# Substitutions in a minibinder against Peflin

The target was Peflin.

Target sequence: MIGMFDRDRNGTINFNEFAALWKYIQDWRNCFERFDRDRSGNIDANELNHALQTFGYNVSPAFCAVLVRKFDRSDARTMKLDDFIQCCVMIKSLTEAFRKKDTALRGTVKIHYEEFLEMVLENGIH

Starting binder sequence: SVEEKFLERYKGKQLILVRYRPGIDDVDEKIRRVKKEEGYPEDSEVVPVGFPDDEGYAFSLLLPPDEKDPDEFLELFFFLLFN

Modelled complex:
Amino acid sequence: MIGMFDRDRNGTINFNEFAALWKYIQDWRNCFERFDRDRSGNIDANELNHALQTFGYNVSPAFCAVLVRKFDRSDARTMKLDDFIQCCVMIKSLTEAFRKKDTALRGTVKIHYEEFLEMVLENGIH
Amino acid sequence: SVEEKFLERYKGKQLILVRYRPGIDDVDEKIRRVKKEEGYPEDSEVVPVGFPDDEGYAFSLLLPPDEKDPDEFLELFFFLLFN
């Protein structure tokens, strides 16, 4: 947890970044608790798609199925809420890395696939 | 390995990332502009990987013009990100 908030050179936690990340996580937890009928902390692809659309993210059903399949630890075609939140944190980190490449602040970045792969691996969890 | 397959498939190619605000920006219009500026066919594949950011930003990936299977790209992308 502390490493996720360390934006300073000397290891101190930026309080504003911590508060923003905590609120982000809690908003997603509250959303998914509405769709987790059995209180298992697991959601299926339909529940995921519905929740994302509720927040205005127009992802495809195929995107949601791929994501759930990737994190399906029990062969129940579900993913754990904690895994989804980890996914969100990593995508947020990747989005920030891409923003740093947008030096002209145009909202578009053109990169070679090798650089894209490096960014994905640097921001991924293994 | 999956990394080797990804590199071999996309060697020497470029990817365009488009940042947008879901529900606010007209992402379809923004992508249409980028395709025209870069000389991409209108039917070039777009992979919407945009979801939660604490400032409401997401991004979409404009794939190279010869890429025909955006679902396979997504599977590779998520494999690389989470493995």
């Amino acid at each position: 947890m502390i490493g996720m908030f360390d934006r300073d050179r000397n290891g101190t936690i930026n309080f504003n970044e911590f508060a923003a990340l905590w609120k982000y996580i809690q908003d997603w937890r509250n959303c998914f608790e509405r769709f987790d009928r059995d209180r298992s902390g697991n959601i299926d692809a339909n529940e995921l798609n519905h929740a994302l659309q509720t927040f205005g993210y127009n992802v495809s059903p195929a995107f949601c199925a791929v994501l759930v399949r990737k994190f399906d630890r029990s062969d129940a075609r579900t993913m754990k809420l904690d895994d989804f939140i980890q996914c969100c944190v990593m995508i947020k980190s990747l989005t920030e890395a891409f923003r740093k490449k947008d030096t002209a602040l145009r909202g578009t970045v053109k990169i070679h696939y090798e650089e894209f792969l490096e960014m994905v691996l640097e921001n991924g969890i293994h | 390995s999956v990394e080797e397959k990804f590199l071999e498939r996309y060697k020497g190619k470029q990817l365009i990332l488009v940042r947008y605000r879901p529900g606010i920006d007209d992402v379809d219009e923004k992508i249409r502009r980028v395709k025209k500026e870069e000389g991409y066919p209108e039917d070039s594949e777009v992979v919407p990987v945009g979801f939660p950011d604490d400032e409401g930003y997401a991004f979409s990936l404009l794939l190279p013009p010869d890429e025909k299977d955006p679902d396979e790209f997504l599977e590779l992308f998520f494999f690389l990100l989470f493995n």

All structures and effects on binding described here were computed, and none was measured.

## Trial 1: Q14S/R19F/F78L

The Q14S/R19F/F78L change seemed to help predicted binding, and it became the working design. On the binder's first strand, R19 had placed a positive charge near the target's R99. F19 removed that charge, kept the backbone hydrogen bond to target G107 and added packing against F98, T108 and V109.

Binder S14 traded some packing for a hydrogen bond to target H112, while L78 in the third helix retained the contacts with target F63, V66 and L67. Relief of repulsion at position 19 was a plausible contributor, but no substitution was tested alone.

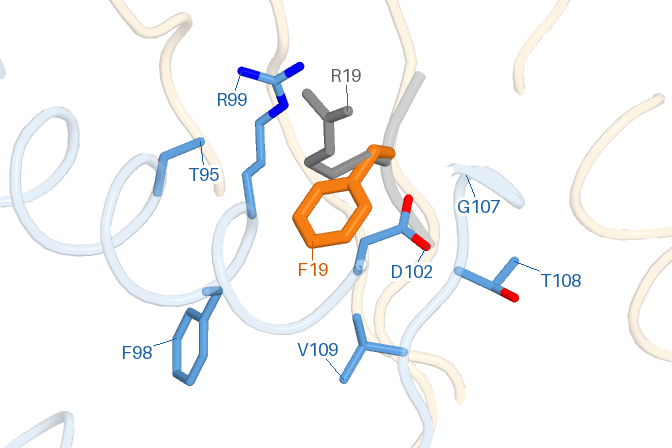
R19F near target F98, R99 and V109, with the old side chain in gray, the new one in orange and target residues in blue. Here and below, any dashes link polar atoms that lie close in one sampled model; only those that persist from model to model count as bonds in the text.

## Trial 2: L61A

The L61A variant was predicted to bind about as well as the working design and was not kept. L61, on the binder's third strand, had rested against target F116, whereas alanine made no lasting contact with the target. The leucine's packing therefore seemed dispensable.

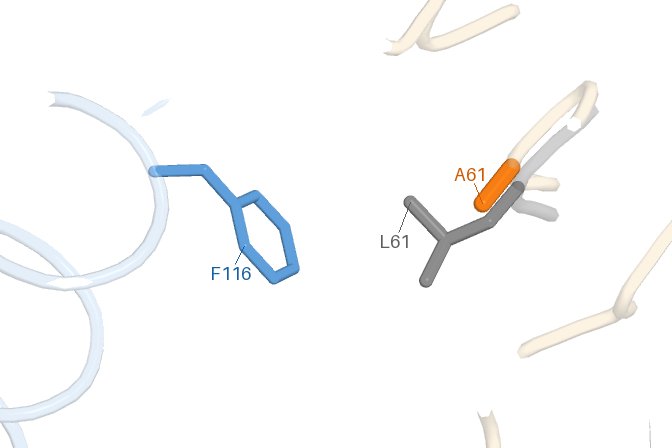
L61A beside target F116.

## Trial 3: S14V

In the computation, S14V appeared neutral for binding, and serine stayed. Valine gave up the first strand's hydrogen bond to target H112 and instead packed along K110, I111 and H112. The added packing may have offset the lost polar contact.

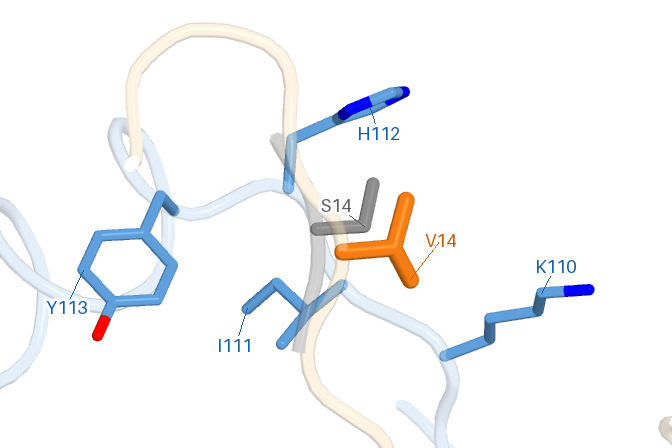
S14V with target K110, I111, H112 and Y113.

## Trial 4: L80H

For L80H, the model expected binding to hold, and the working design was unchanged. In the binder's third helix, histidine lay against target L117 and L121 just as leucine had. The position apparently tolerated a more polar side chain that covered the same surface.

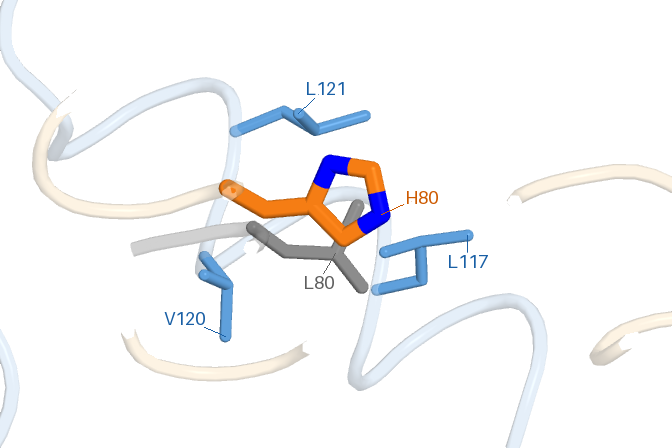
L80H near target L117, V120 and L121.

## Trial 5: D53E

The D53E change seemed to do little to predicted binding and was set aside. The binder's loop residue D53 had touched target T95 and E96 and formed a salt bridge with R99. The longer glutamate lost that bridge, met target K92 and sat near the like-charged E96. The bridge from this position thus appeared inessential.

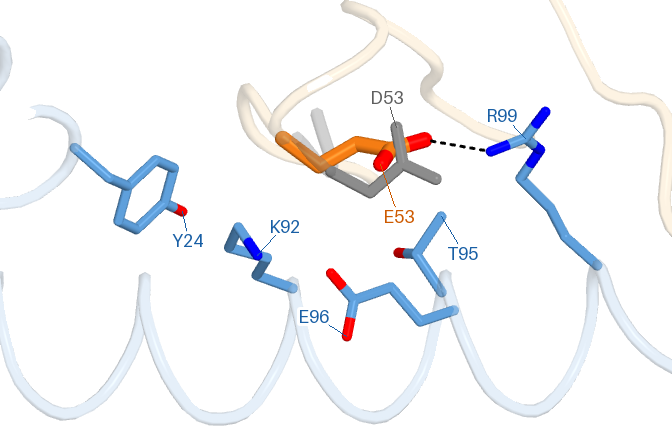
D53E among target K92, T95, E96 and R99.

## Trial 6: Y10H

The Y10H variant had about the same modelled binding as the working design, which retained tyrosine. Both side chains reached from the binder's first helix to target Y113, suggesting that one flat ring could stand in for another.

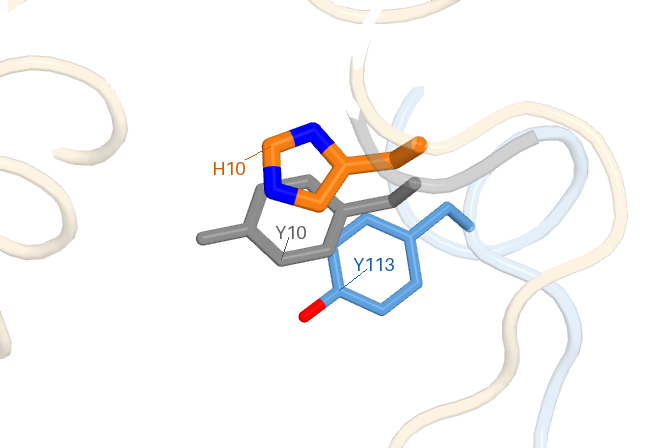
Y10H beside target Y113.

## Trial 7: L15I/Y20I/L63H

By prediction, L15I/Y20I/L63H appeared neutral, and it was not carried forward. On the binder's first strand, I15 preserved the backbone hydrogen bond to target I111 and the packing against Y113 and F116, while I20 lost the tyrosine's contacts with target N58. In a binder loop, H63 formed a hydrogen bond to target Y113, which leucine had only grazed. These effects may have cancelled, or each may have been small.

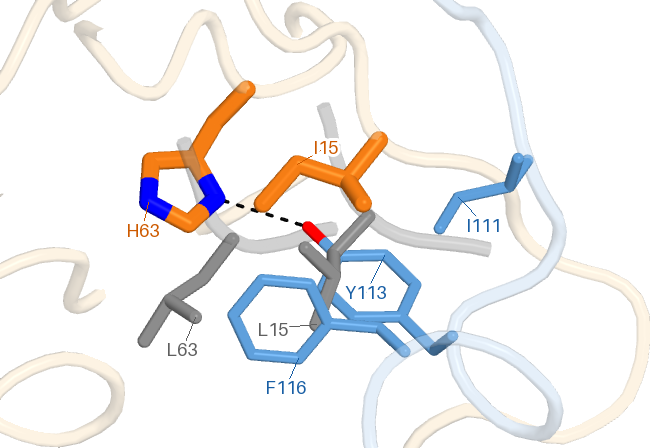
L15I and L63H with target I111, Y113 and F116.

## Trial 8: L7D

For L7D, binding was expected to stay level, and leucine was retained. In the binder's first helix, a hydrophobic contact with target L117 gave way to packing and hydrogen bonding with Y113. Finding a polar partner may have compensated the aspartate for the lost contact.

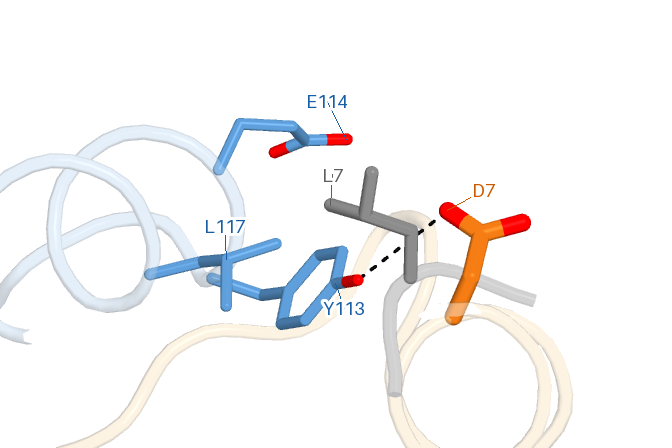
L7D near target Y113, E114 and L117.

## Trial 9: F77I

The F77I change seemed to leave computed binding where it was and was not adopted. F77, in the binder's third helix, had contacted target L94, F116 and V120, of which the smaller isoleucine reached only F116. The contacts did not explain why this loss was tolerated.

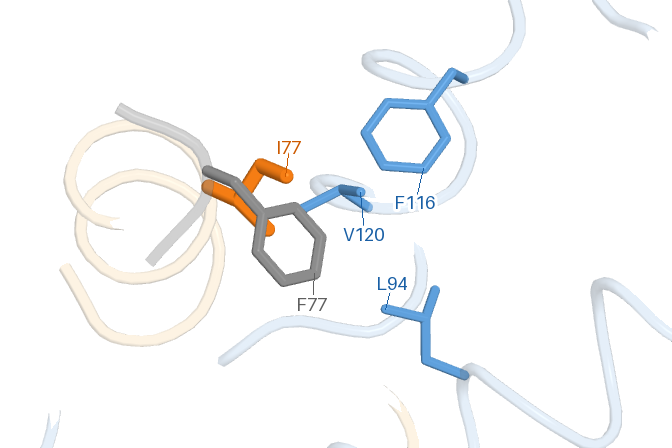
F77I with target L94, F116 and V120.

## Trial 10: L61I

The L61I variant was predicted to bind the target better and became the working design. Isoleucine met target F116, as leucine had. Elsewhere, binder L17 gained a contact with target I111, and binder F82 took over target L67 from L78.

The contacts offered no clear cause, since the L17 contact had also appeared with the neutral L61A. Beta-branched residues favor strands, so isoleucine may have steadied the binder's third strand in a way that neither leucine nor alanine did.

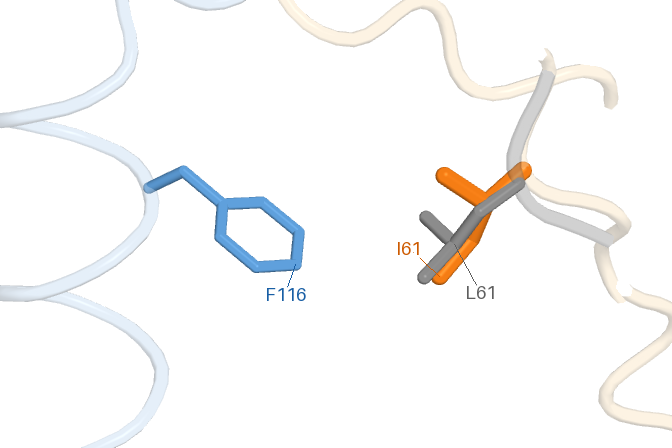
L61I beside target F116.

## Trial 11: Y20F/D54E/F59R

In the model, Y20F/D54E/F59R appeared to compromise binding, and it was dropped. On the binder's third strand, R59 lost the phenylalanine's contact with target F98, although it reached L94 and hydrogen-bonded to T95. Binder E54 lost the aspartate's salt bridge to target K92 while remaining near the like-charged E96, and binder F20 lost a marginal contact with target N58.

Placing a charge beside hydrophobic residues and breaking the salt bridge were both plausible costs, which this trial could not separate.

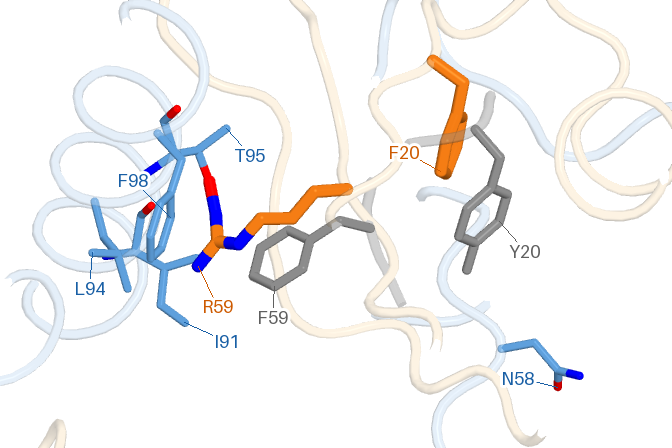
F59R and Y20F with target N58, L94, T95 and F98.

## Trial 12: G50L

For G50L, the model expected binding to fall, so glycine stayed. G50, in a binder loop, had only brushed target Y57 and V59. Leucine packed against both and against F63, while the neighboring binder F51 lost target L52. Despite the added packing, the loop may have needed glycine's small size or backbone freedom.

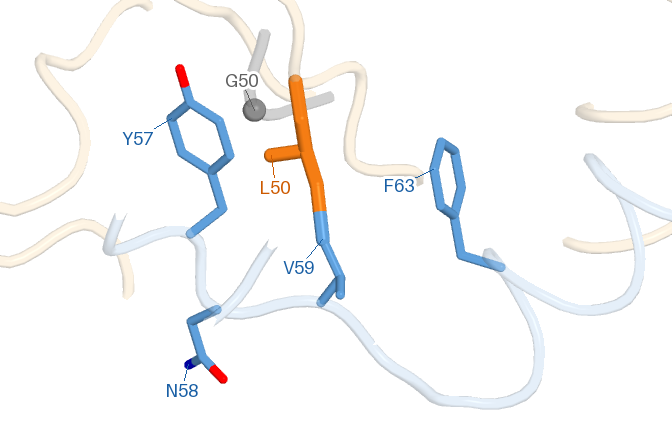
G50L near target Y57, V59 and F63.

## Trial 13: F51V

The F51V change seemed to make little difference to predicted binding and was not kept. From the same loop, F51 had reached target L52, F63, F84, C88 and I91. Valine retained only C88 and I91 but added a backbone hydrogen bond to target T95. That bond may have compensated, or the ring may have mattered less than its broad contacts implied.

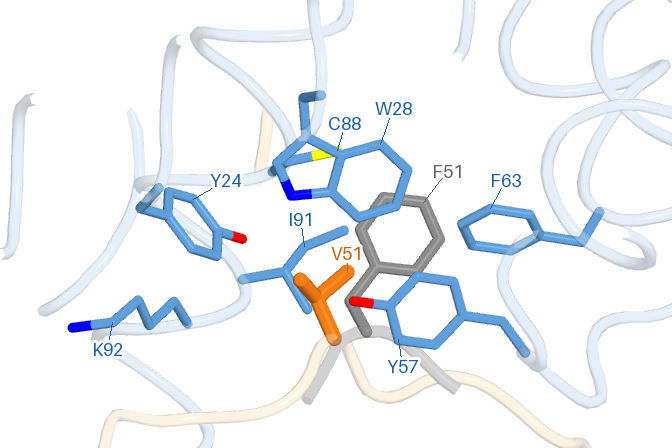
F51V with target F63, C88 and I91.

## Trial 14: V34H/F82M/N83Y

The V34H/F82M/N83Y variant was predicted to bind less well and was discarded. Near the binder's C-terminus, F82 had nestled among target L67, K70, F71, C87, M90 and I91, whereas methionine touched only F71, C87 and I125. Binder H34, in the second helix, made closer contact with target T108, and binder Y83 remained peripheral. Poorer filling of the pocket around position 82 was a reasonable explanation, though it was not isolated.

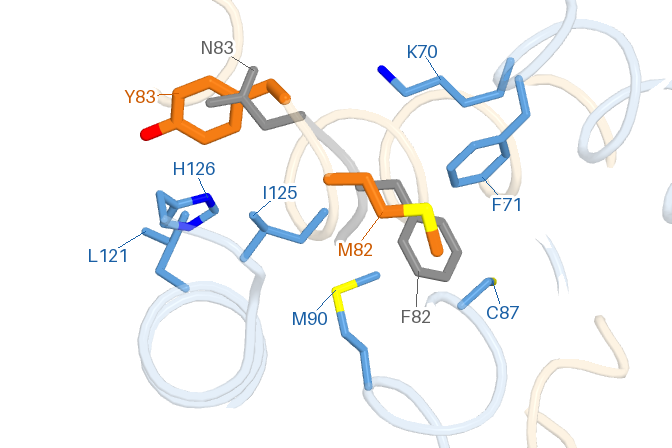
F82M and N83Y near target K70, F71, C87, M90 and I125.

## Trial 15: E3V/E38Y/F79Q

As computed, E3V/E38Y/F79Q appeared neutral for binding, and the working design stood. In the binder's first helix, V3 loosened the contact with target L121. In the second, Y38 replaced a salt bridge to target K110 with packing, and in the third, Q79 lost contact with target K70. The original contacts seemed replaceable, at least in this combination.

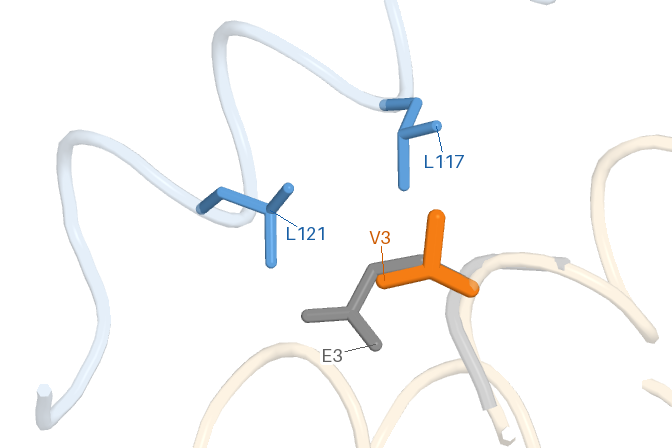
E3V near target L117 and L121.

## Trial 16: F79S

For F79S, the model expected binding to rise, and the substitution joined the working design. F79, in the binder's third helix, had leaned against target K70, whereas serine formed a hydrogen bond to it. Binder E75 also regained packing against target V66, and binder K30 met target G107.

A small hydroxyl group probably suited the lysine better than a bulky ring did. Polarity alone seemed insufficient, because glutamine had not engaged K70 in the preceding combination.

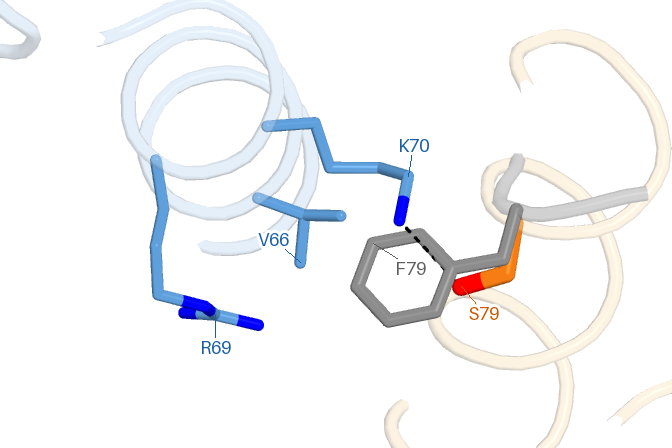
F79S with target V66, R69 and K70.

## Trial 17: L17W/G50V/P52W

The L17W/G50V/P52W change seemed to hurt predicted binding severely and was rejected. On the binder's first strand, W17 kept the backbone bond to target V109 and the contact with F98, but exchanged I111 for L94 and F116. In the binder loop, V50 added packing against target Y57 and V59, and W52 stayed on target Y57 while gaining a backbone hydrogen bond to Y24.

Every substitution added bulk, so crowding was possible. Replacing G50 had already been unfavorable, but the loss could not be assigned to any one position.

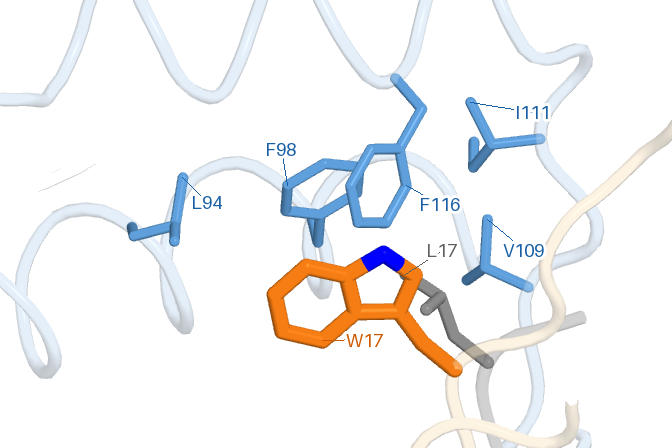
L17W among target L94, F98, V109, I111 and F116.

## Trial 18: L78R

The L78R variant was predicted to bind far worse, and leucine remained. In the binder's third helix, L78 had packed against target F63 and V66. Arginine lost F63 and brought a positive charge near target K70, while the hydrogen bond from binder S79 to that lysine disappeared. Repulsion and lost hydrophobic packing probably combined at a site that had accommodated both phenylalanine and leucine.

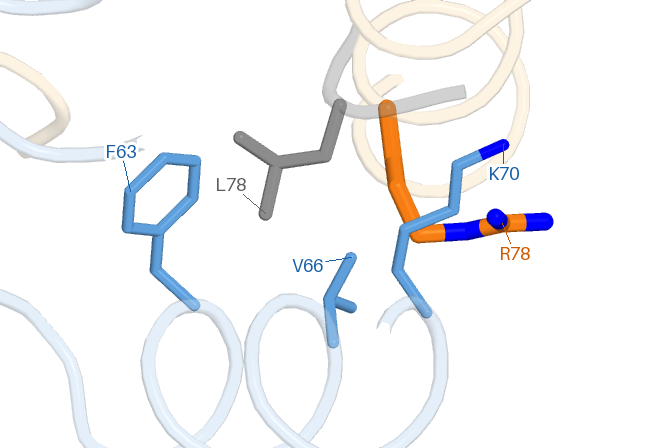
L78R near target F63, V66 and K70.

## Trial 19: Y10K

In the prediction, Y10K appeared to weaken binding, and it was not adopted. Lysine still touched target Y113, but contacts shifted along the binder's first helix: E3, F6 and L7 lost target L121, F116 and Y113, respectively. Since histidine had been tolerated, a ring at position 10 may have seated this helix better than a flexible, charged chain.

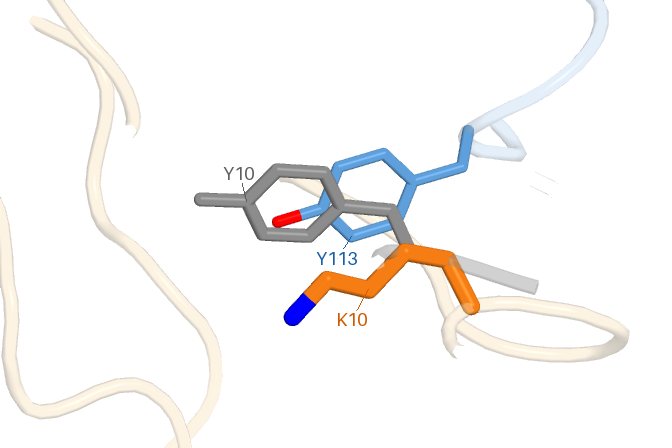
Y10K beside target Y113.

## The design carrying Q14S/R19F/L61I/F78L/F79S

The best design overall came from trial 16 and combined the substitutions of trials 1, 10 and 16. It was predicted to bind far better than the starting binder, and its interface was modelled with confidence.

Final binder sequence: SVEEKFLERYKGKSLILVFYRPGIDDVDEKIRRVKKEEGYPEDSEVVPVGFPDDEGYAFSILLPPDEKDPDEFLELFLSLLFN

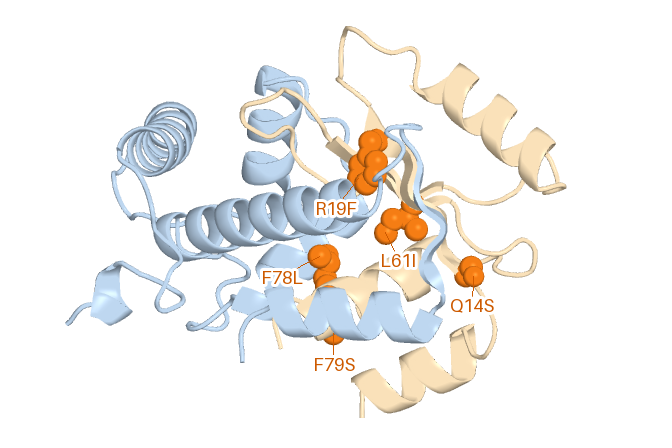
The whole final complex, with the target in pale blue, the binder in pale orange and the Q14S/R19F/L61I/F78L/F79S side chains as orange spheres.

## What the predictions favored against Peflin

The predictions favored a binder strand paired with the target's backbone from G107 to Y113, through binder K13, L15, L17 and F19. Hydrophobic side chains at binder positions 15, 17, 19 and 59 covered the surface around target F98 and F116. Phenylalanine fared better than arginine at 19 and 59, although both comparisons involved other substitutions. At binder position 61, beta-branched isoleucine was preferred to leucine or alanine.

The binder's third helix and tail formed the other main contact surface. The favored pattern was a hydrophobic residue at 78 against target F63 and V66, a small hydrogen-bonding residue at 79 facing target K70 and, less certainly, an aromatic residue at 82 beside target F71 and M90. Elsewhere in the binder, the predictions favored glycine at 50 and a ring at 10, while positions 7, 14, 51, 53, 77 and 80 tolerated the single substitutions tried.

The changes to avoid were a positive charge at binder position 78, lysine at 10, a bulky residue at 50 and the joint enlargement of 17, 50 and 52. Additional contacts alone were a poor guide to better predicted binding.